The target is a plasmid stabilization protein, and the binder is a nanobody (VHH) of 125 residues.

Target sequence: MNVHWTHNAIEHLANIYEYITLNSPTYARQMVDRLTRRSAQIADQPLSGRRVPEYPAEDVRELIENPYRIIYRIKKDRIDVLAVIHGARLMPDAFEKNGG

Starting nanobody: QVQLVESGGGSVQAGGSLRLSCAASGSIRFFLYIGWFRQAPGKEREGVAALHRFTLDGYYADSVKGRFTVSLDNAKNTVYLQMNSLKPEDTALYYCAASSAFSINLFSFGNYAYWGQGTQVTVSA

Predicted complex (target, then binder):
């Protein structure tokens, strides 16, 4: 099954690459490579990803490539990677709401 | 809204070399792969070479491996195909293409959403 990266998801990859490359261009390349290659696992075993609490639809799943979450949607004839987000970013928003 | 424009095609005798260019008018940063494809008259379009946008790794069809080299000049937003030891069977219309899709087969032309208009390469015996 084909895995398509949405414009949004590729924007996330570009931002991740630019962020990491400030300190380590080598690690930036390695991380982006690992994230994109995770697509092979998504293509082979689309249902192996976990359901995403923020998006309770059955067709939306996630894989973890620490420290990132790869969010994808399973369609009839392809899979769309919707986003690549840093896991810690969700936690700071929760802290601000709970503790100010 | 990326436009791809190929150049560098032409006629050459067998054994010669050509360098094709693919200039992007928009930001190439939004693609995973840049690929080169070719189509000879009466034949199906086939993949020739592909480049991973971030790692810069090159991938080649068996028929061109060792003779063709793909590369990227980030400053010029341009991908190149260096073609050496050309054969008459390399005669074709050559296309540059861009993809945001991951594929195990990088030469599946159906996974490429953006295409140039092509540049003709003719190799005479």
């Amino acid at each position: 099954m084909n895995v398509h990266w949405t414009h949004n998801a590729i924007e996330h990859l570009a931002n991740i690459y630019e962020y990491i490359t400030l300190n380590s261009p080598t690690y930036a390349r390695q991380m982006v490579d690992r994230l994109t290659r995770r697509s092979a696992q998504i293509a082979d075993q689309p249902l192996s990803g976990r359901r995403v609490p923020e998006y309770p639809a059955e067709d939306v799943r996630e894989l973890i490539e620490n420290p990132y979450r790869i969010i994808y949607r399973i369609k009839k004839d392809r899979i769309d990677v919707l986003a690549v987000i840093h896991g810690a970013r969700l936690m700071p928003d929760a802290f601000e709401k709970n503790g100010g | 809204q990326v436009q791809l424009v190929e150049s560098g095609g032409g006629s050459v005798q067998a054994g010669g070399s050509l360098r094709l260019s693919c200039a992007a008018s928009g930001s190439i940063r939004f693609f995973l792969y840049i690929g080169w494809f070719r189509q000879a008259p009466g034949k199906e379009r086939e993949g020739v070479a592909a480049l991973h946008r971030f790692t810069l790794d090159g991938y080649y069809a068996d028929s061109v491996k060792g003779r063709f080299t793909v590369s990227l000049d980030n400053a010029k937003n341009t991908v190149y195909l260096q073609m050496n030891s050309l054969k008459p069977e390399d005669t074709a219309l050559y296309y540059c293409a861009a993809s945001s899709a991951f594929s195990i087969n990088l030469f599946s032309f159906g996974n490429y959403a953006y295409w140039g208009q092509g540049t003709q390469v003719t190799v005479s015996a």

Residues are numbered sequentially along each chain, not by an antibody scheme. All structures and effects here are computed predictions, and real binding may differ.

The site combines the target's N-terminal strand (Val3 to Trp5, preceded by Asn2) with two helical stretches, His7 to Tyr17 and Arg29 to Asp44. In the starting design, the nanobody's CDR3 pairs with the strand, CDR1 lies against Trp5, Ile10 and Glu11, and CDR2 meets Arg29, Val32 and Asp33. Each variant is made from, and compared with, the parent sequence, meaning the best design up to that point.

## Thr55→Ser and Asp57→Thr

Together, the CDR2 mutations Thr55→Ser and Asp57→Thr are expected to enhance affinity greatly. Ser55 rests on the target's Arg29 and Asp33 as threonine did, though without the hydrogen bond to the Arg29 backbone. Residue 57 goes from grazing Arg29 to grazing Asp33. In CDR1, Leu32 and Tyr33 gain contact with the target's Thr36, while Phe30 leaves Ile10 and Glu11.

Removing a negative charge near Asp33 may help, but the contributions of the two mutations cannot be separated. This variant becomes the parent sequence.

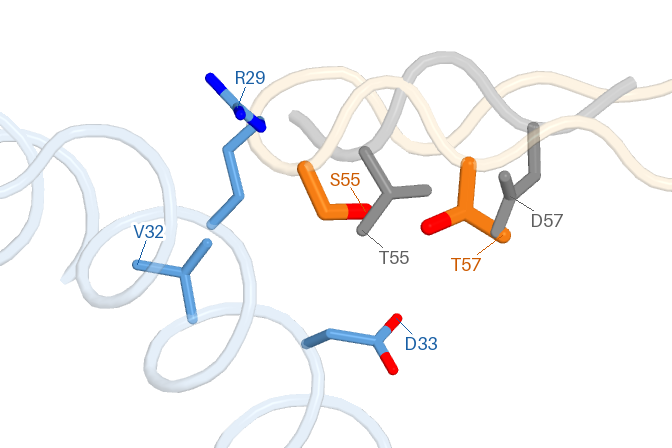
Thr55→Ser and Asp57→Thr beside the target's Arg29, Val32 and Asp33, with old side chains gray, new ones orange and target residues blue. Dashes in these pictures mark polar contacts in a single prediction; the text counts only contacts that most of the models share.

## Phe31→Leu

Phe31→Leu in CDR1 is expected to reduce affinity. Both side chains only brush the target's Ile10. Nearby, the binder's Phe30 regains Glu11 and Leu32 loses Ile10, so the ring may matter more for shaping the loop than for any contact of its own. Phe31 stays.

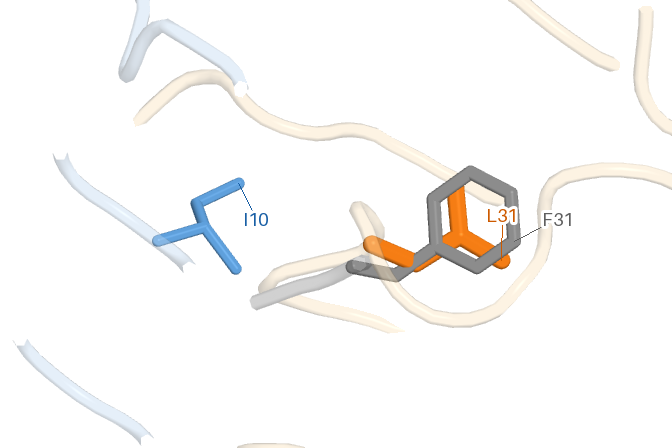
Phe31→Leu next to the target's Ile10.

## Arg29→Lys and Leu32→Ile

Making Arg29→Lys and Leu32→Ile together in CDR1 lowers the expected affinity. Lysine, like arginine, hardly reaches the target's Ile10, and isoleucine meets the same Trp5, Ile10 and Thr36 as leucine. The binder's Ser55 even gains a hydrogen bond to Asp33. These contacts do not explain the loss, and neither mutation is kept.

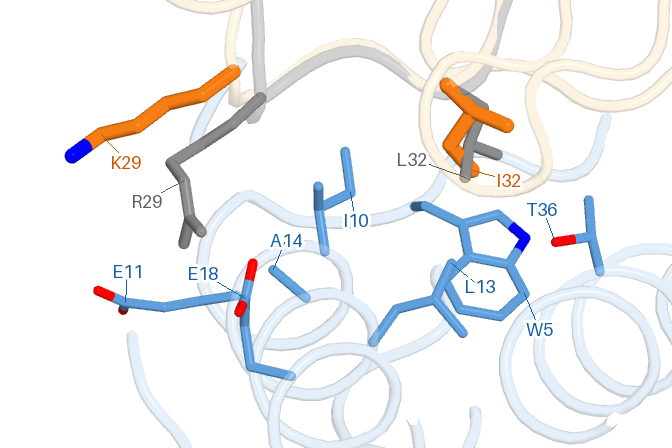
Leu32→Ile and Arg29→Lys with target residues including Trp5, Ile10 and Thr36.

## Ser100→Thr

With Ser100→Thr in CDR3, predicted affinity is essentially unchanged. The backbone hydrogen bond to the target's Trp5 survives. Threonine gives up serine's hydrogen bond to His4 and leans on Ile10, which the binder's Leu32 no longer touches. The exchanges appear to cancel, and the parent sequence keeps serine.

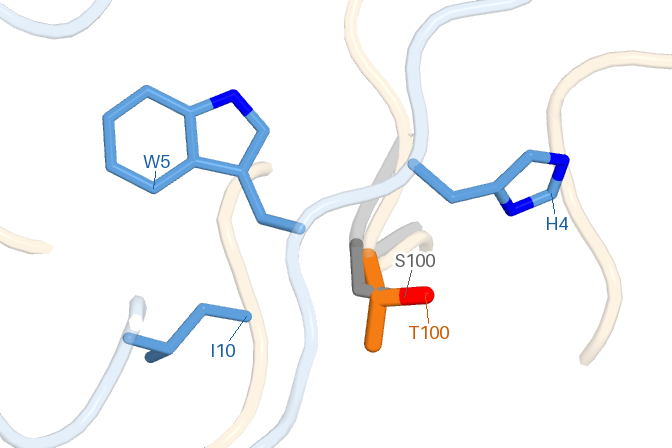
Ser100→Thr among the target's His4, Trp5 and Ile10.

## Ala101→Ser

Ala101→Ser in CDR3 is expected to enhance affinity. Alanine makes only glancing contact with the target's Val3 and His4, whereas serine forms a hydrogen bond to His4. A small polar side chain plausibly secures the strand pairing without crowding it.

CDR2 adjusts too: His52 takes over the target's Val32 from Phe54, Phe54 reaches Tyr17, and Ser55 bonds to Asp33. Ser101 is carried forward.

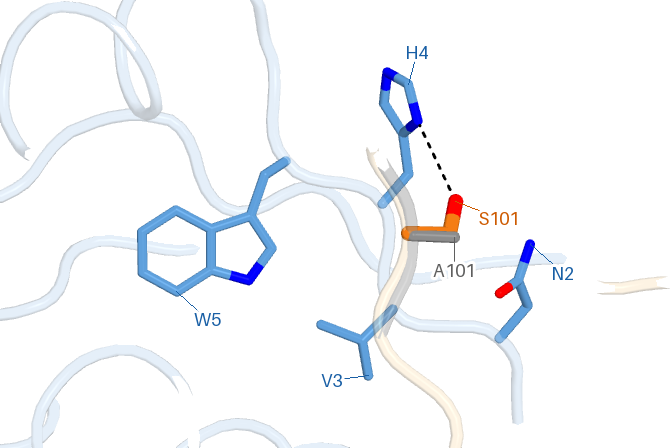
Ala101→Ser alongside the target's Asn2, Val3, His4 and Trp5.

## Leu32→Trp

A large drop in affinity is expected from Leu32→Trp in CDR1. Leucine sits against the target's Trp5 and Thr36, between the strand and a helix. With tryptophan, the nanobody has no reliably predicted placement on the target. The indole is probably too bulky for this space, and leucine is retained.

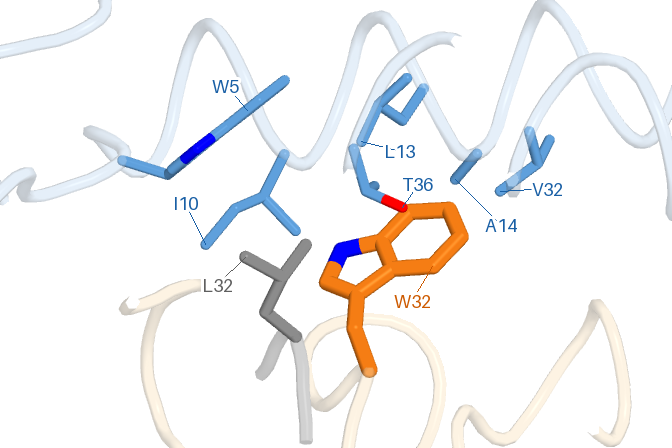
Leu32→Trp with target residues including Trp5, Ile10 and Thr36.

## Tyr59→Arg

Tyr59→Arg in CDR2 leaves expected affinity about where it was. Tyrosine skims the target's Asp33 and Arg37, and arginine finds no lasting partner, despite the nearby carboxylate. The binder's Phe54 and Ser55 add packing on Val32 and Asp33 respectively, while Tyr33 loses Thr36. Position 59 seems peripheral, and the mutation is not adopted.

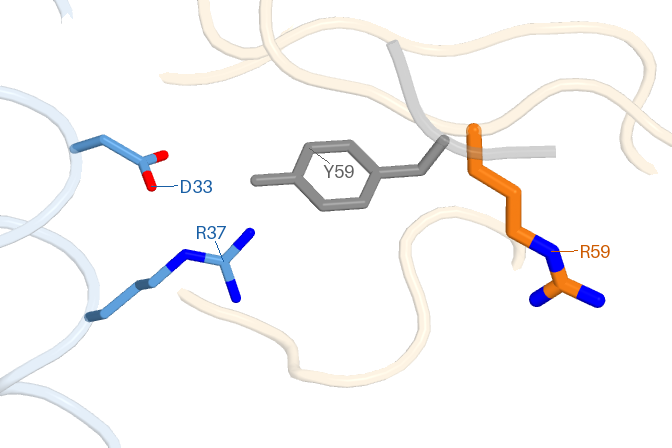
Tyr59→Arg near the target's Asp33 and Arg37.

## Phe102→Ala

Phe102→Ala in CDR3 raises the expected affinity. Phenylalanine lies against the target's Ser39 and Ala40, while alanine lies against Val3 and Ala40, and both make the backbone hydrogen bond to Val3. The neighboring Ser101 gains a hydrogen bond to the target's Asn2, although Leu32 loses Thr36.

Removing the ring may let CDR3 settle more closely along the strand, so here the smaller side chain seems the better fit. Ala102 joins the parent sequence.

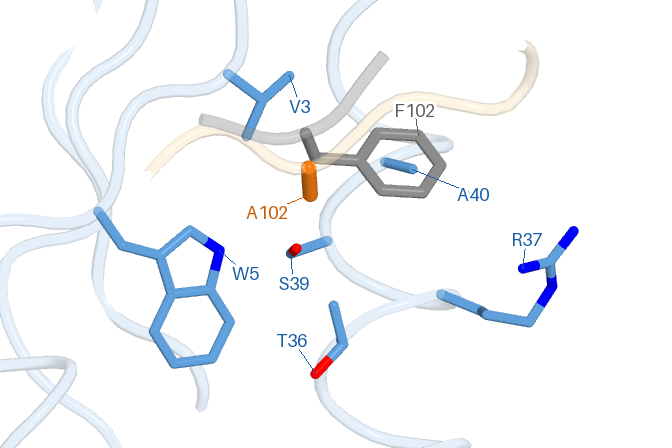
Phe102→Ala with target residues including Val3, Ser39 and Ala40.

## Ser55→Asn

Ser55→Asn in CDR2 is expected to reduce affinity sharply. Asparagine still rests on the target's Arg29 but loses serine's hydrogen bond to Asp33. The binder's Thr57 also loses its bond to Asp33, and Phe54 replaces His52 on Val32. The two hydroxyls seem to hold the carboxylate as a pair, in an arrangement that the larger amide upsets. Serine remains.

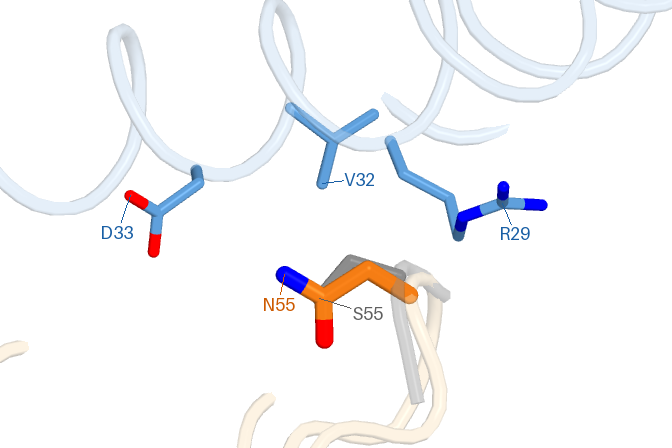
Ser55→Asn facing the target's Arg29, Val32 and Asp33.

## Ser55→Glu

For Ser55→Glu, the expected affinity is far below that of the parent sequence. Serine's packing on the target's Arg29 and its hydrogen bond to Asp33 give way to a negative charge close to Asp33. Thr57 again loses its bond, and Phe54 shifts from Ile10 to Val32.

Repulsion probably contributes, but neutral asparagine also fares badly, so size and the lost hydroxyl are likely to matter as well. The variant is set aside.

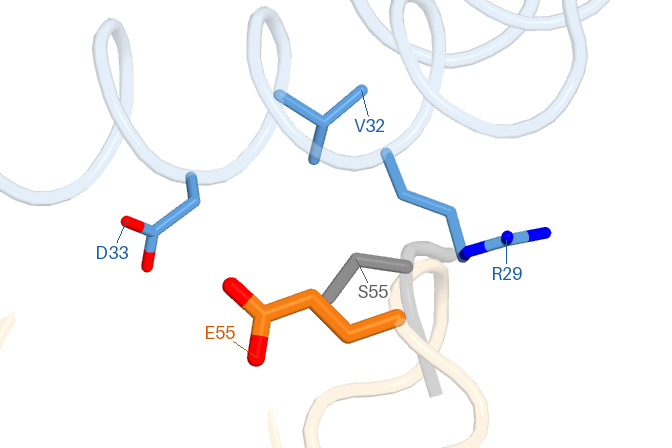
Ser55→Glu facing the target's Arg29, Val32 and Asp33.

## Ser101→Pro and Asn111→Ser

Combining Ser101→Pro and Asn111→Ser in CDR3 is expected to reduce affinity severely. In the parent sequence, Ser101 bonds to the target's Asn2 and Asn111 just touches it. The variant yields no dependable binding geometry. Proline is the likelier cause, since it removes the hydroxyl and constrains the backbone between two strand-pairing residues, but it is not tested alone. Both mutations are dropped.

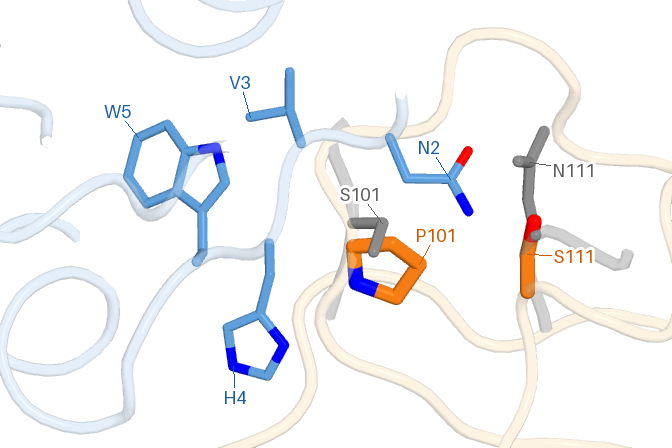
Ser101→Pro and Asn111→Ser with the target's Asn2 through Trp5.

## Thr57→Glu

Affinity is expected to fall with Thr57→Glu in CDR2. Threonine hydrogen-bonds to the target's Asp33, whereas glutamate has no stable contact. The binder's Ser55 loses its own bond to Asp33, and a new one from Tyr59 apparently does not compensate. An acid seems ill suited here, which agrees with the earlier predicted gain when Asp57 is replaced alongside Thr55. Thr57 is kept.

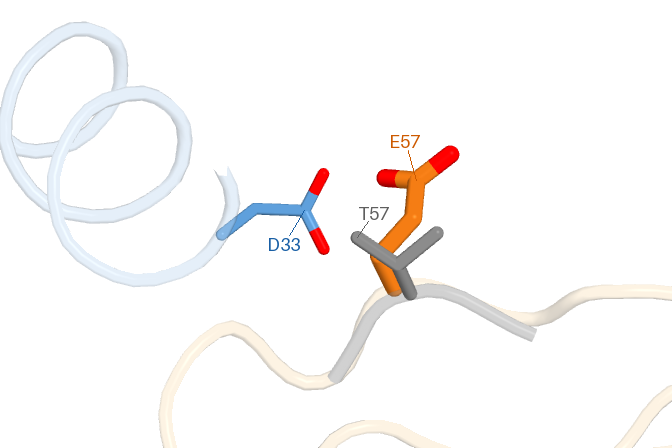
Thr57→Glu near the target's Asp33.

## Leu106→Pro

Leu106→Pro in CDR3 has no appreciable effect on predicted affinity. Neither residue contacts the target consistently, so this part of the loop appears to lie outside the interface and to tolerate a stiffer backbone. The parent sequence is unchanged.

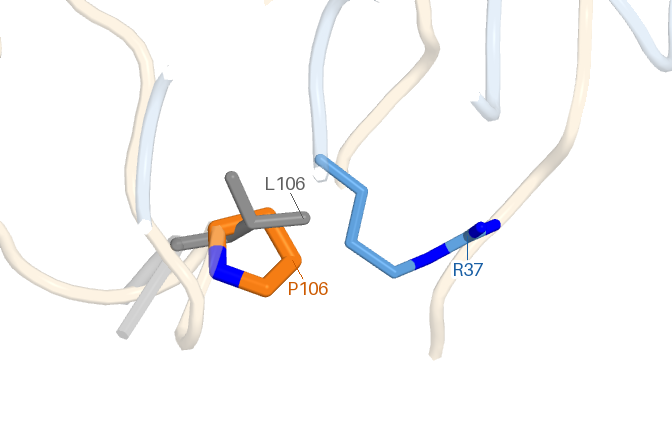
Leu106→Pro with the target's Arg37.

## Phe54→Trp and Ser100→Asn

Phe54→Trp in CDR2, paired with Ser100→Asn in CDR3, is expected to be roughly neutral. Phenylalanine covers the target's Ile10, Leu13 and Ala14, while tryptophan sits farther along the helix, on Ala14 and Tyr17. Asn100 keeps the backbone bond to Trp5 and trades the His4 hydrogen bond for contact with Ile10. Opposing effects could be hidden in the pair, and neither mutation is carried forward.

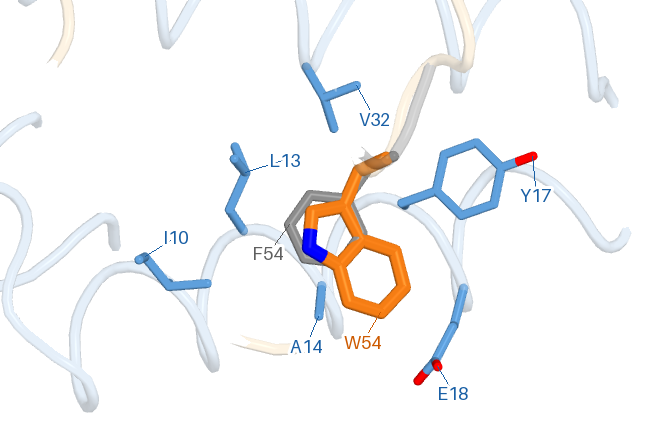
Phe54→Trp with target residues including Ile10, Leu13, Ala14 and Tyr17.

## Phe30→Trp and Tyr33→Gln

The CDR1 mutations Phe30→Trp and Tyr33→Gln are together expected to reduce affinity greatly. Tryptophan keeps phenylalanine's contacts with the target's His7 and Glu11 and adds Ile10, but glutamine loses tyrosine's packing on Thr36. In CDR2, His52 loses Val32 and its hydrogen bond to Thr36, Phe54 moves from Ile10 to Val32, and Leu56 meets Arg29.

The lost hold on the target's Thr36 is a plausible cause, though neither mutation is isolated. The parent sequence stands.

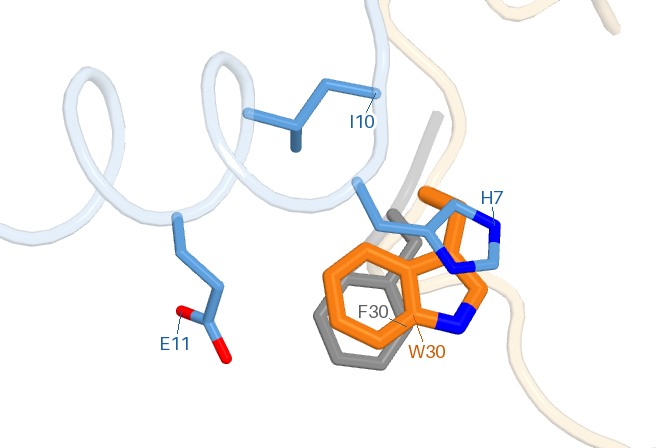
Phe30→Trp against the target's His7, Ile10 and Glu11.

## Phe54→Val

Phe54→Val in CDR2 is expected to enhance affinity. Valine gives up the target's Ile10, keeps Leu13 and Ala14, and adds Tyr17 and Val32, thereby spanning both helices. His52 leaves Val32, but Ser55 now touches it, and Thr57 packs against Arg29 and Asp33.

A compact, branched side chain probably nests between the helices better than an aromatic ring, drawing the rest of CDR2 closer. This variant is the new parent sequence.

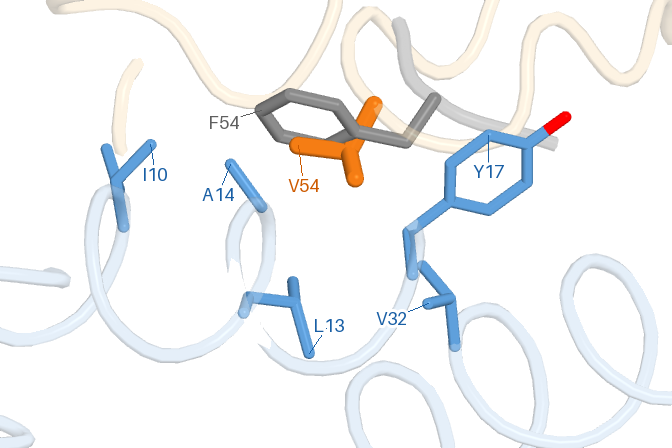
Phe54→Val among the target's Ile10, Leu13, Ala14, Tyr17 and Val32.

## Tyr59→Asn and Ser103→Phe

Little change in affinity is expected from Tyr59→Asn in CDR2 with Ser103→Phe in CDR3. Asparagine loses tyrosine's faint contact with the target's Asp33, and phenylalanine, like serine, only grazes Ala40. The binder's Ile104 gains packing on Ala40, without evident benefit. Both positions seem to sit at the rim, and the mutations are not retained.

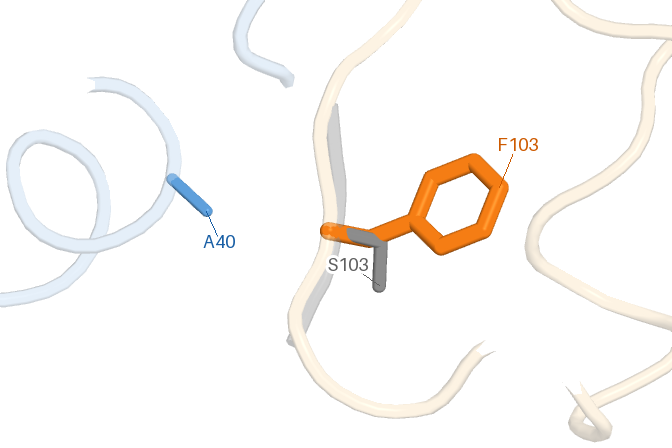
Ser103→Phe beside the target's Ala40.

## Ser100→Met

Ser100→Met in CDR3 gives about the same expected affinity as the parent sequence. Methionine replaces the hydrogen bond to the target's His4 with packing on His4 and Ile10, and the backbone bond to Trp5 persists. As with threonine and asparagine, this suggests that the main chain does the essential work here. Ser100 stays.

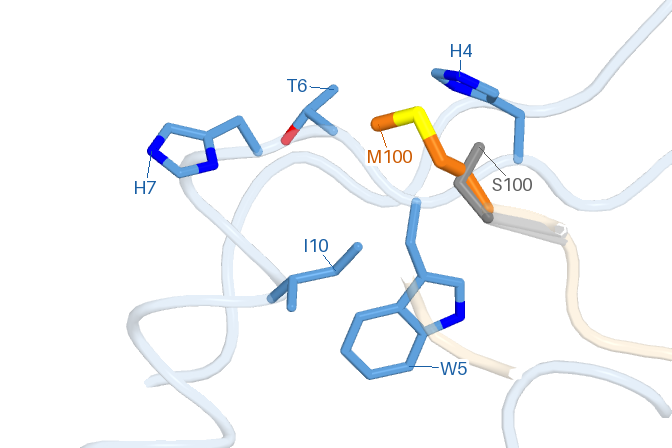
Ser100→Met with target residues including His4, Trp5 and Ile10.

## The resulting design

The best design overall is the Phe54→Val variant, which also carries Thr55→Ser, Asp57→Thr, Ala101→Ser and Phe102→Ala. Its expected affinity is far higher than that of the starting nanobody, and its interface is predicted with confidence.

Final nanobody: QVQLVESGGGSVQAGGSLRLSCAASGSIRFFLYIGWFRQAPGKEREGVAALHRVSLTGYYADSVKGRFTVSLDNAKNTVYLQMNSLKPEDTALYYCAASSSASINLFSFGNYAYWGQGTQVTVSA

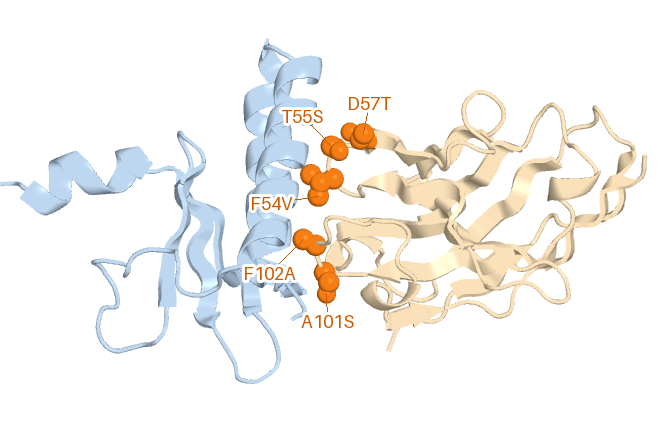
The whole final complex, with the target pale blue, the binder pale orange and the side chains that differ from the start as orange spheres.

At the target's N-terminal strand, the predictions favor backbone pairing from binder positions 100 and 102 to Trp5 and Val3. Position 100 accepts varied side chains, 101 prefers serine, which bonds to Asn2, and 102 does better with alanine than phenylalanine. On the helices, they favor a compact hydrophobic residue at 54, touching Leu13, Ala14, Tyr17 and Val32, and small hydroxyl side chains at 55 and 57 to share Asp33. The binder's Leu32, Tyr33 and His52 gather around the target's Thr36 and are worth preserving, as is Phe31. At the edge, the binder's Arg29 forms a salt bridge with Glu11 and Phe30 lies on His7, while changes tried at 59, 103 and 106 make little difference.

The predictions argue against acids near the target's Asp33, asparagine at binder position 55, tryptophan at 32 and probably proline at 101. Overall, they favor small, closely fitting side chains at 54, 55, 57, 101 and 102 over added bulk.